Client: The target is adenylyl-sulfate kinase from Pseudomonas aeruginosa: MNPREHGKRSIDNETRSALKRQRPAVIWLTGLSGAGKSTIASALELALFEQKKHTFLLDGDDLRLGLCRNLGYSDEDRTENIRRIAEVAKILLEAGLIVIVATISPFSRDRRLSRELIGIEHFIEVFVDTPLSECERRDPKGLYRKARSGKIENFTGIDSIYETPAQPNITIDTLSEDPDLAVKRIISYLETNQPA

The starting minibinder is: GEEEVERLLSELPASALLRFFPKYFNLIPKELKEEYEKFIEILEENYDKERIAPEVAKKMAEFMRRVAKEKPSLYILMVSKLGFLVFLAR

The predicted pose of the binder on its target:
């Protein structure tokens, strides 16, 4: 083995990131259904695209159309869902991408294990903090109403628990912050808290 | 183009489109928001349809051309995400 040269010839995360002229990260948006995660995620994706960043958005609902189509909403299935998303995010991170994850991810242990798998230095936990009462008041698509009437089982915030993040990197108070401000805060965090 | 957007819209159920379009409401140019909201209302009224009506898909695709003119980056992103949704749904 030639220790001085061998590692520098491999194509790795550092090499792929330099090729893309960006620092890879996983921006993990967590919060209740209807909290605004997808709205913030889409606005963030657009803002980064306009900055010529190479991103990929993993939306939990979209992934249930393919990667996670065999998973329901039991606690075990939610944990497996998050595990799969974290593994995909890790692969995309290694490709040098800025990964945006938008998923409820209700259990603190699943978010912690995802952070450990992806790496604490790359994992940015964003709590999209909309109170349950406001999510229910908005009730886009009627899902909270259906859960209250028993037509949907294991609905997070109703008959399944959401464990509020204890120490998120960013908390977005959606009652006082619009998506544009939220995106600016996330981008500012990326620029100041991820050294080369 | 417009024909590709119409095709993508025609391949998804109204419920999938209803999850997709509201995410972008705040990004839609101000002068287009009222018409965009009307399309969302049409999707809500047809939530259980496996496919939206062809004339709705055509009108939405024509609308998206105006988004392309005013915010081309948003249009490119939305069409890319529609294509990805169709890919996942297959």

Consultant: All structures and binding effects here are computed predictions, with no experimental confirmation.

Client: The first round swaps binder asparagine 26 to tyrosine and valine 67 to leucine. Asn26 grazes target Thr39 and Pro179, while Val67 has no stable target contact. What happens?

Consultant: Predicted binding is improved, and both swaps enter the running best. Tyr26 rests against target Thr39, Pro179 and Asp180 and hydrogen-bonds to Asp180. Leu67 stays out of contact, so the tyrosine's broad ring and polar tip probably explain the gain.

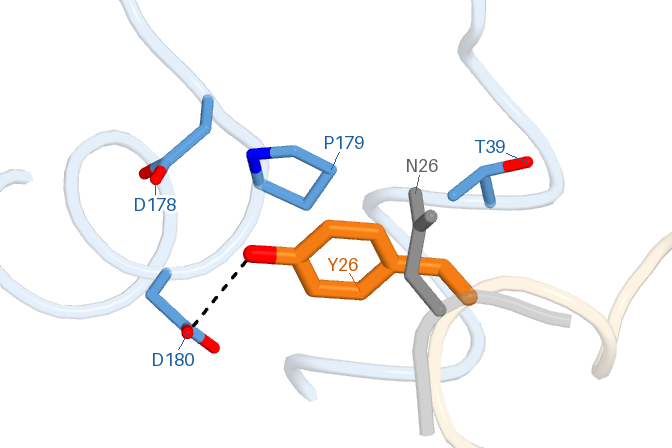
Binder asparagine 26 to tyrosine near target Thr39, Pro179 and Asp180, with the old side chain gray, the new orange and target residues blue. These views use one predicted model apiece and draw its polar contacts as dashes; the text follows the consensus of the predictions, so the two can differ.

Client: What about binder isoleucine 76 to tryptophan with leucine 77 to serine? Ile76 brushes target Phe49, and Leu77 lies against target Glu45, Leu46 and Phe49.

Consultant: The design is much less likely to bind, by the model. Trp76 finds no lasting contact, and Ser77 only skims target Glu45. A small polar serine probably leaves the hydrophobic patch poorly covered, though tryptophan may share the blame.

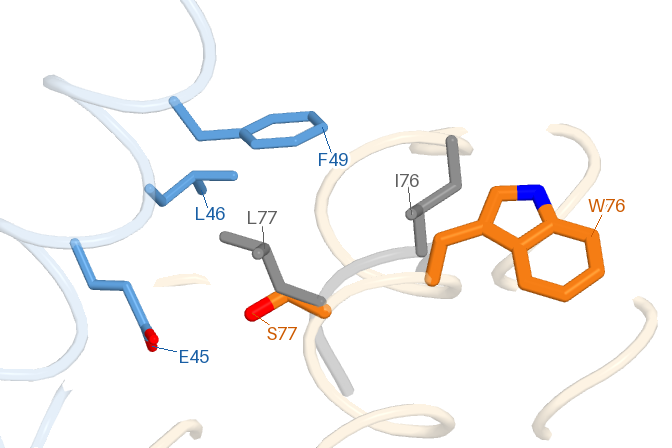
Binder isoleucine 76 to tryptophan and leucine 77 to serine, beside target Glu45, Leu46 and Phe49.

Client: And binder leucine 27 to alanine with lysine 81 to tyrosine? Leu27 sits against target Ser42, Ala43 and Leu46; Lys81 just reaches target Leu57 and Asp62.

Consultant: Predicted binding is essentially unchanged, so the running best stands. Ala27 merely grazes target Leu46, while Tyr81 meets target Leu57 and hydrogen-bonds to Asp62. A loss at one site may offset a gain at the other.

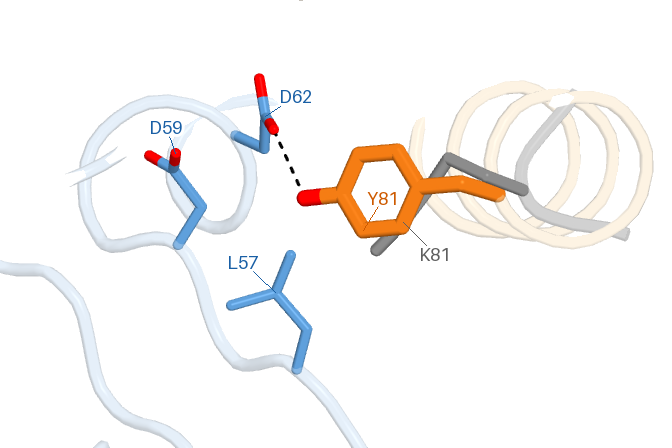
Binder lysine 81 to tyrosine, with target Leu57, Asp59 and Asp62.

Client: Next come binder arginine 19 to proline and lysine 81 to histidine. Arg19 lightly contacts target Asp61 and Leu65, as Lys81 does target Leu57 and Asp62.

Consultant: The model finds binding about equally likely, and neither swap is kept. Pro19 has no stable partner, while His81 hydrogen-bonds to target Asp62. That bond may add little, or proline may cancel its benefit.

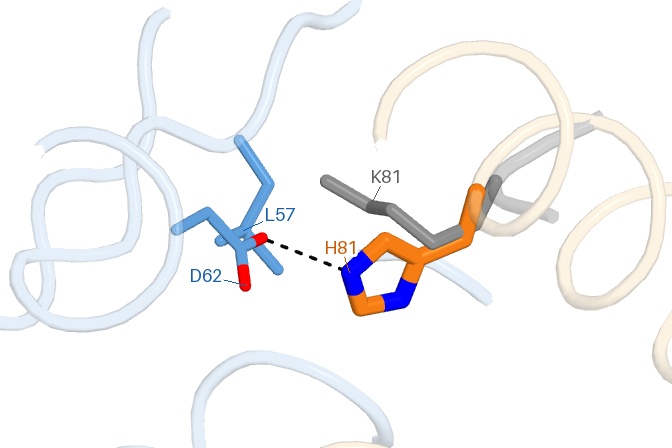
Binder lysine 81 to histidine, near target Leu57 and Asp62.

Client: How do binder tyrosine 26 to isoleucine and phenylalanine 84 to tyrosine fare? Tyr26 covers target Thr39, Pro179 and Asp180, and Phe84 leans on target Phe56.

Consultant: They reduce predicted binding. Ile26 only brushes target Thr39, with no hydrogen bond to Asp180, while Tyr84 still meets target Phe56. Losing the ring at 26 is a likely cause, although binder Lys23 also loses its salt bridges to target Asp59 and Asp62.

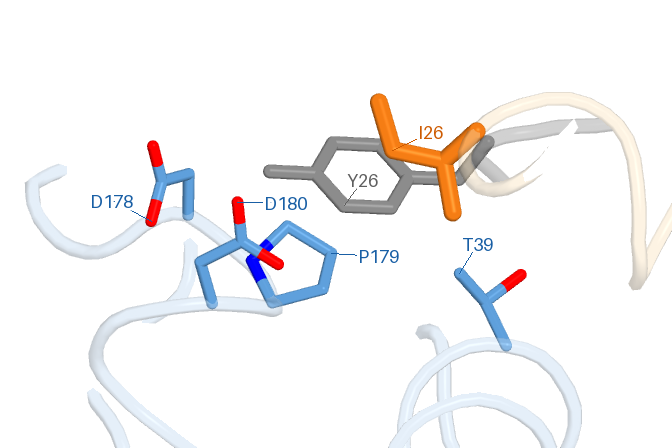
Binder tyrosine 26 to isoleucine, beside target Thr39, Pro179 and Asp180.

Client: Suppose the swaps are binder tyrosine 26 to histidine, at that same patch, and lysine 81 to threonine, where lysine skims target Leu57 and Asp62?

Consultant: Predicted binding is reduced. His26 still contacts target Thr39 and Pro179 and hydrogen-bonds to Asp180, but no longer nestles against that aspartate. Thr81 loses touch with the target. Either smaller side chain could account for the drop.

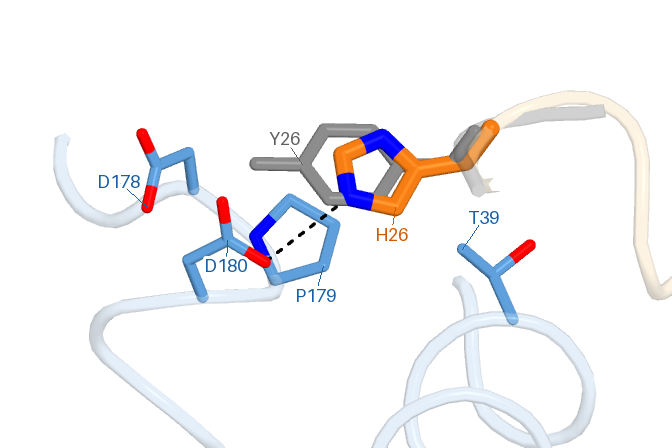
Binder tyrosine 26 to histidine, with target Thr39, Pro179 and Asp180.

Client: What follows from binder serine 73 to phenylalanine and phenylalanine 84 to lysine? Ser73 adjoins target Phe49 and Glu50, and Phe84 rests on target Phe56.

Consultant: Binding becomes far less likely, by the model. Phe73 keeps serine's partners, but Lys84 scarcely reaches target Phe56, and binder Lys23 loses its salt bridges. Lost aromatic packing at 84 is a plausible cause, though this round cannot separate the swaps.

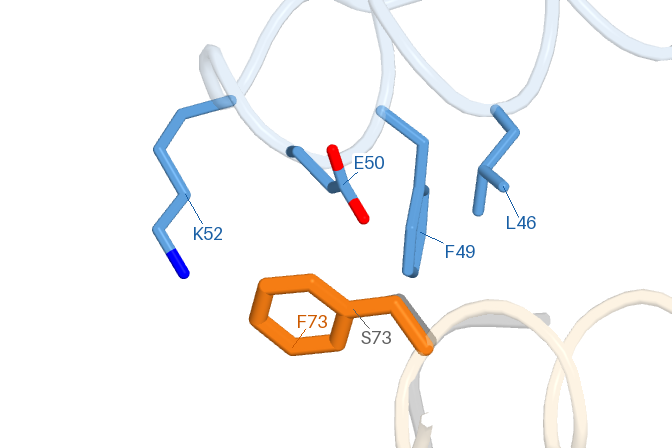
Binder serine 73 to phenylalanine, near target Phe49 and Glu50.

Client: Consider binder leucine 27 to alanine with serine 73 to asparagine. Leu27 contacts target Ser42, Ala43 and Leu46, and Ser73 contacts target Phe49 and Glu50.

Consultant: Predicted binding is greatly reduced. Ala27 retains only a faint touch on target Leu46, while Asn73 keeps serine's neighbors. Binder Tyr26 also slips off target Thr39, and binder Leu77 off target Phe49. Alanine was tolerated alongside Tyr81, so perhaps that tyrosine compensated, or asparagine carries its own cost.

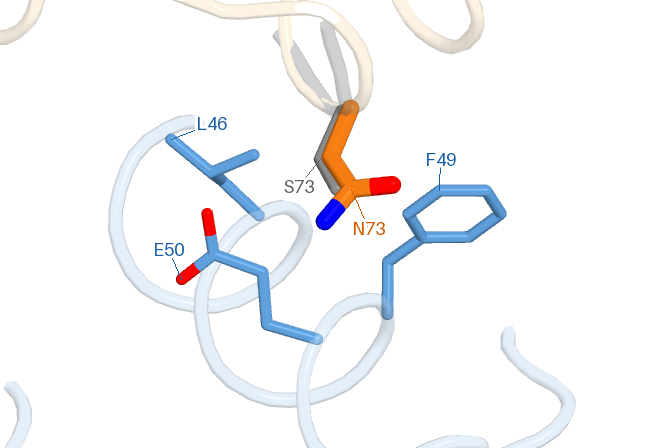
Binder serine 73 to asparagine, beside target Leu46, Phe49 and Glu50.

Client: What of binder proline 22 to glutamate and leucine 77 to valine? Pro22 has no consistent target contact; Leu77 covers target Glu45, Leu46 and Phe49.

Consultant: This design is more likely to bind, by the model, and becomes the running best. Val77 keeps leucine's partners, suggesting a smaller hydrophobic group suffices. Glu22 just reaches target Lys141, where opposite charges may help. Neither swap can be credited alone.

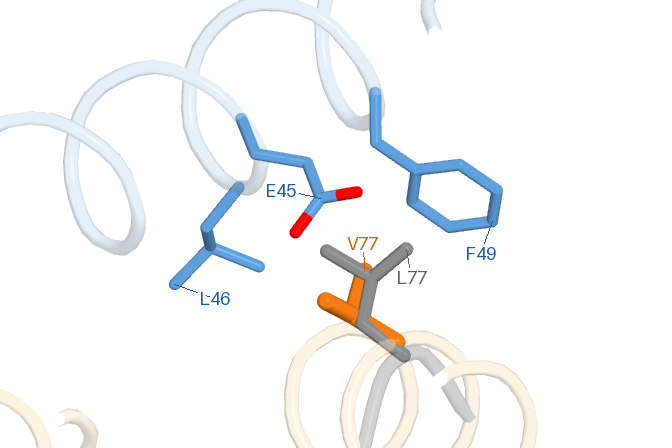
Binder leucine 77 to valine, with target Glu45, Leu46 and Phe49.

Client: Now take binder leucine 27 to proline and serine 73 to asparagine. Leu27 still lies against target Ser42, Ala43 and Leu46, and Ser73 against target Phe49 and Glu50.

Consultant: There is a large reduction in predicted binding. Pro27 hardly meets target Leu46, Asn73 keeps the existing contacts, and binder Tyr26 loses its hold on target Asp180. Proline removes leucine's bulk and may distort the helix, though asparagine again could contribute.

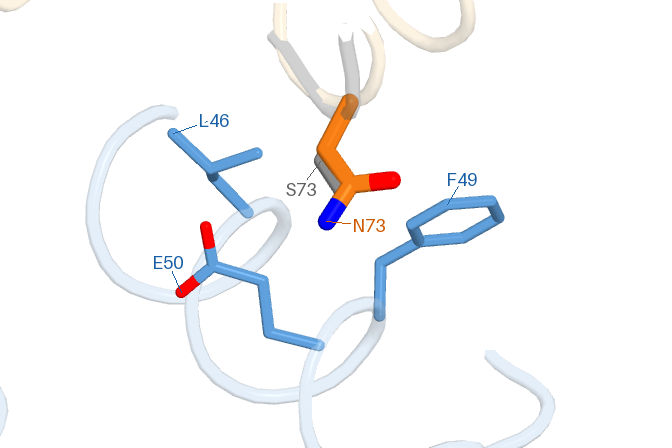
Binder serine 73 to asparagine, near target Leu46, Phe49 and Glu50.

Client: And binder alanine 16 to phenylalanine with isoleucine 76 to tryptophan? Ala16 grazes target Leu65, and Ile76 now rests against target Phe49.

Consultant: The model makes this one less likely to bind. Phe16 settles on target Leu65, and binder Arg19 gains salt bridges to target Asp59, Asp61 and Asp62, yet Trp76 only brushes target Phe49. Both designs with Trp76 lose ground, suggesting its bulky ring fits poorly.

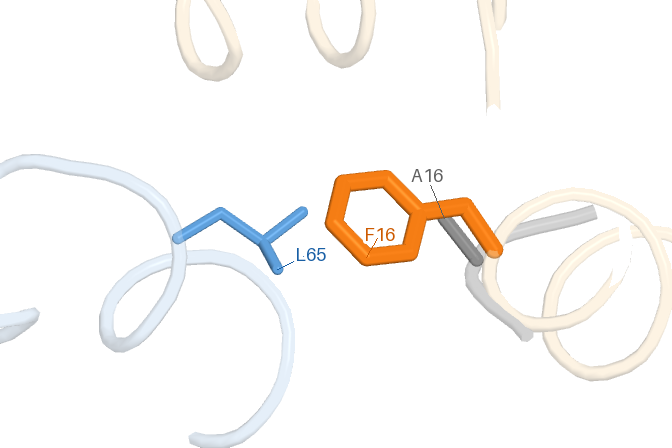
Binder alanine 16 to phenylalanine, beside target Leu65.

Client: How about binder alanine 16 to valine and lysine 23 to methionine? Ala16 skims target Leu65; Lys23 contacts target Ser38 and forms salt bridges with Asp59 and Asp62.

Consultant: Predicted binding is improved, and both swaps join the running best. Val16 sits against target Leu65. Met23 lies along target Ser38, Ser42 and Leu57, with a backbone hydrogen bond to Ser42, while binder Arg19 now pairs with target Asp62. Added nonpolar packing plausibly outweighs lysine's lost salt bridges.

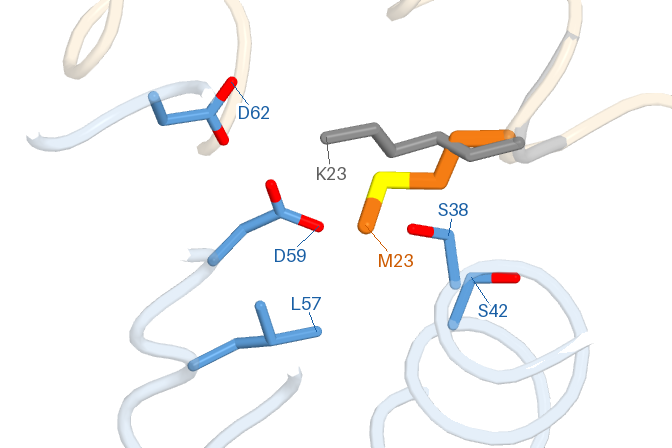
Binder lysine 23 to methionine, with target Ser38, Ser42, Leu57, Asp59 and Asp62.

Client: Another round pairs binder leucine 27 to alanine with lysine 81 to arginine. Leu27 touches target Ser42, Ala43 and Leu46, and Lys81 now forms a salt bridge with target Asp62.

Consultant: Predicted binding is slightly reduced. Ala27 just skims target Leu46. Arg81 bridges to target Glu45 and Asp62 and hydrogen-bonds to the Leu57 backbone, which may partly repay the lost leucine packing.

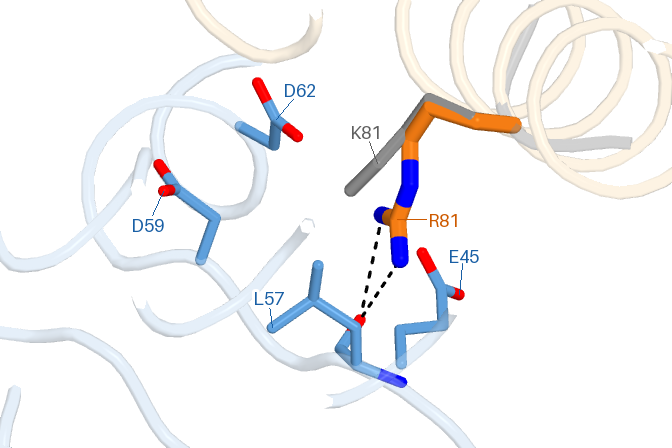
Binder lysine 81 to arginine, near target Glu45, Leu57 and Asp62.

Client: What happens with binder serine 73 to phenylalanine and isoleucine 76 to methionine? Both old residues contact target Phe49, and Ser73 also meets target Glu50.

Consultant: Predicted binding stays about level, so neither is adopted. Phe73 and Met76 keep the same partners. This tolerance suggests that binder Lys84 was the larger problem in the earlier design with Phe73.

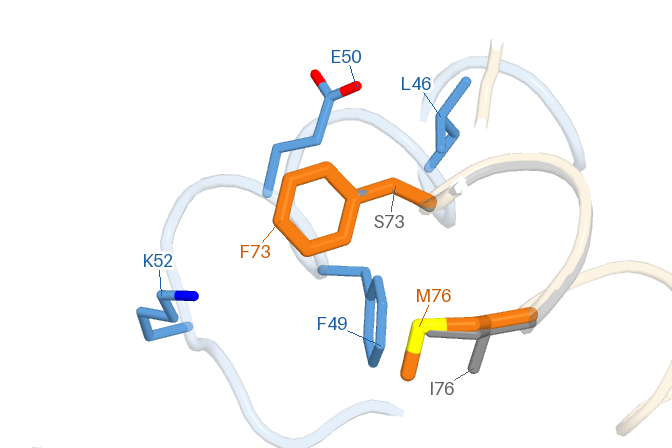
Binder serine 73 to phenylalanine and isoleucine 76 to methionine, beside target Phe49 and Glu50.

Client: Which design is best overall?

Consultant: It carries binder Val16, Glu22, Met23, Tyr26, Leu67 and Val77. By the model, it is far more likely to bind than the start, and its interface is predicted with confidence.

Its sequence is: GEEEVERLLSELPASVLLRFFEMYFYLIPKELKEEYEKFIEILEENYDKERIAPEVAKKMAEFMRRLAKEKPSLYIVMVSKLGFLVFLAR

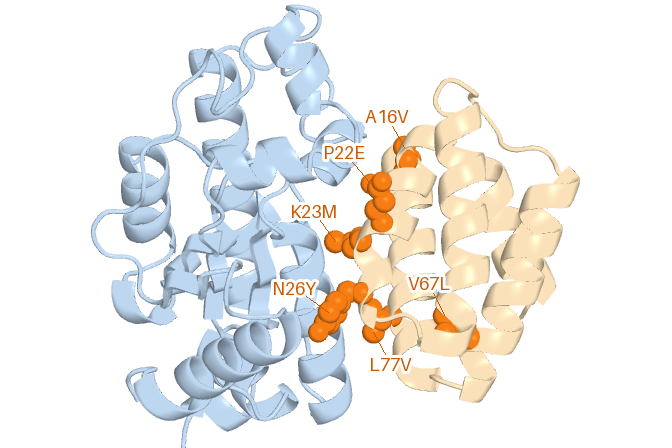
The final complex, with the target pale blue, the binder pale orange and side chains differing from the start as orange spheres.

Client: What does this target want from a binder?

Consultant: The predictions favor hydrophobic packing from two binder helices, supported by polar contacts. On one helix, that means nonpolar Val16 against target Leu65, flexible Met23 along target Ser38, Ser42 and Leu57, and Leu27 against target Ala43 and Leu46. Position 26 suits tyrosine, whose ring covers target Thr39 and Pro179 while it hydrogen-bonds to Asp180. Binder Arg19 and Glu22 supply complementary charges for target Asp62 and Lys141, respectively.

On the other helix, the predictions favor moderately sized hydrophobic residues at 76 and 77 around target Phe49, and an aromatic ring at 84 against target Phe56. Position 81 appears to accept several hydrogen-bonding side chains that reach target Asp62, and 73 tolerates serine or phenylalanine.

Since every swap comes paired, individual effects remain inferences. With that limit, the predictions favor avoiding isoleucine or histidine at binder position 26, alanine or proline at 27, asparagine at 73, tryptophan at 76, serine at 77 and lysine at 84.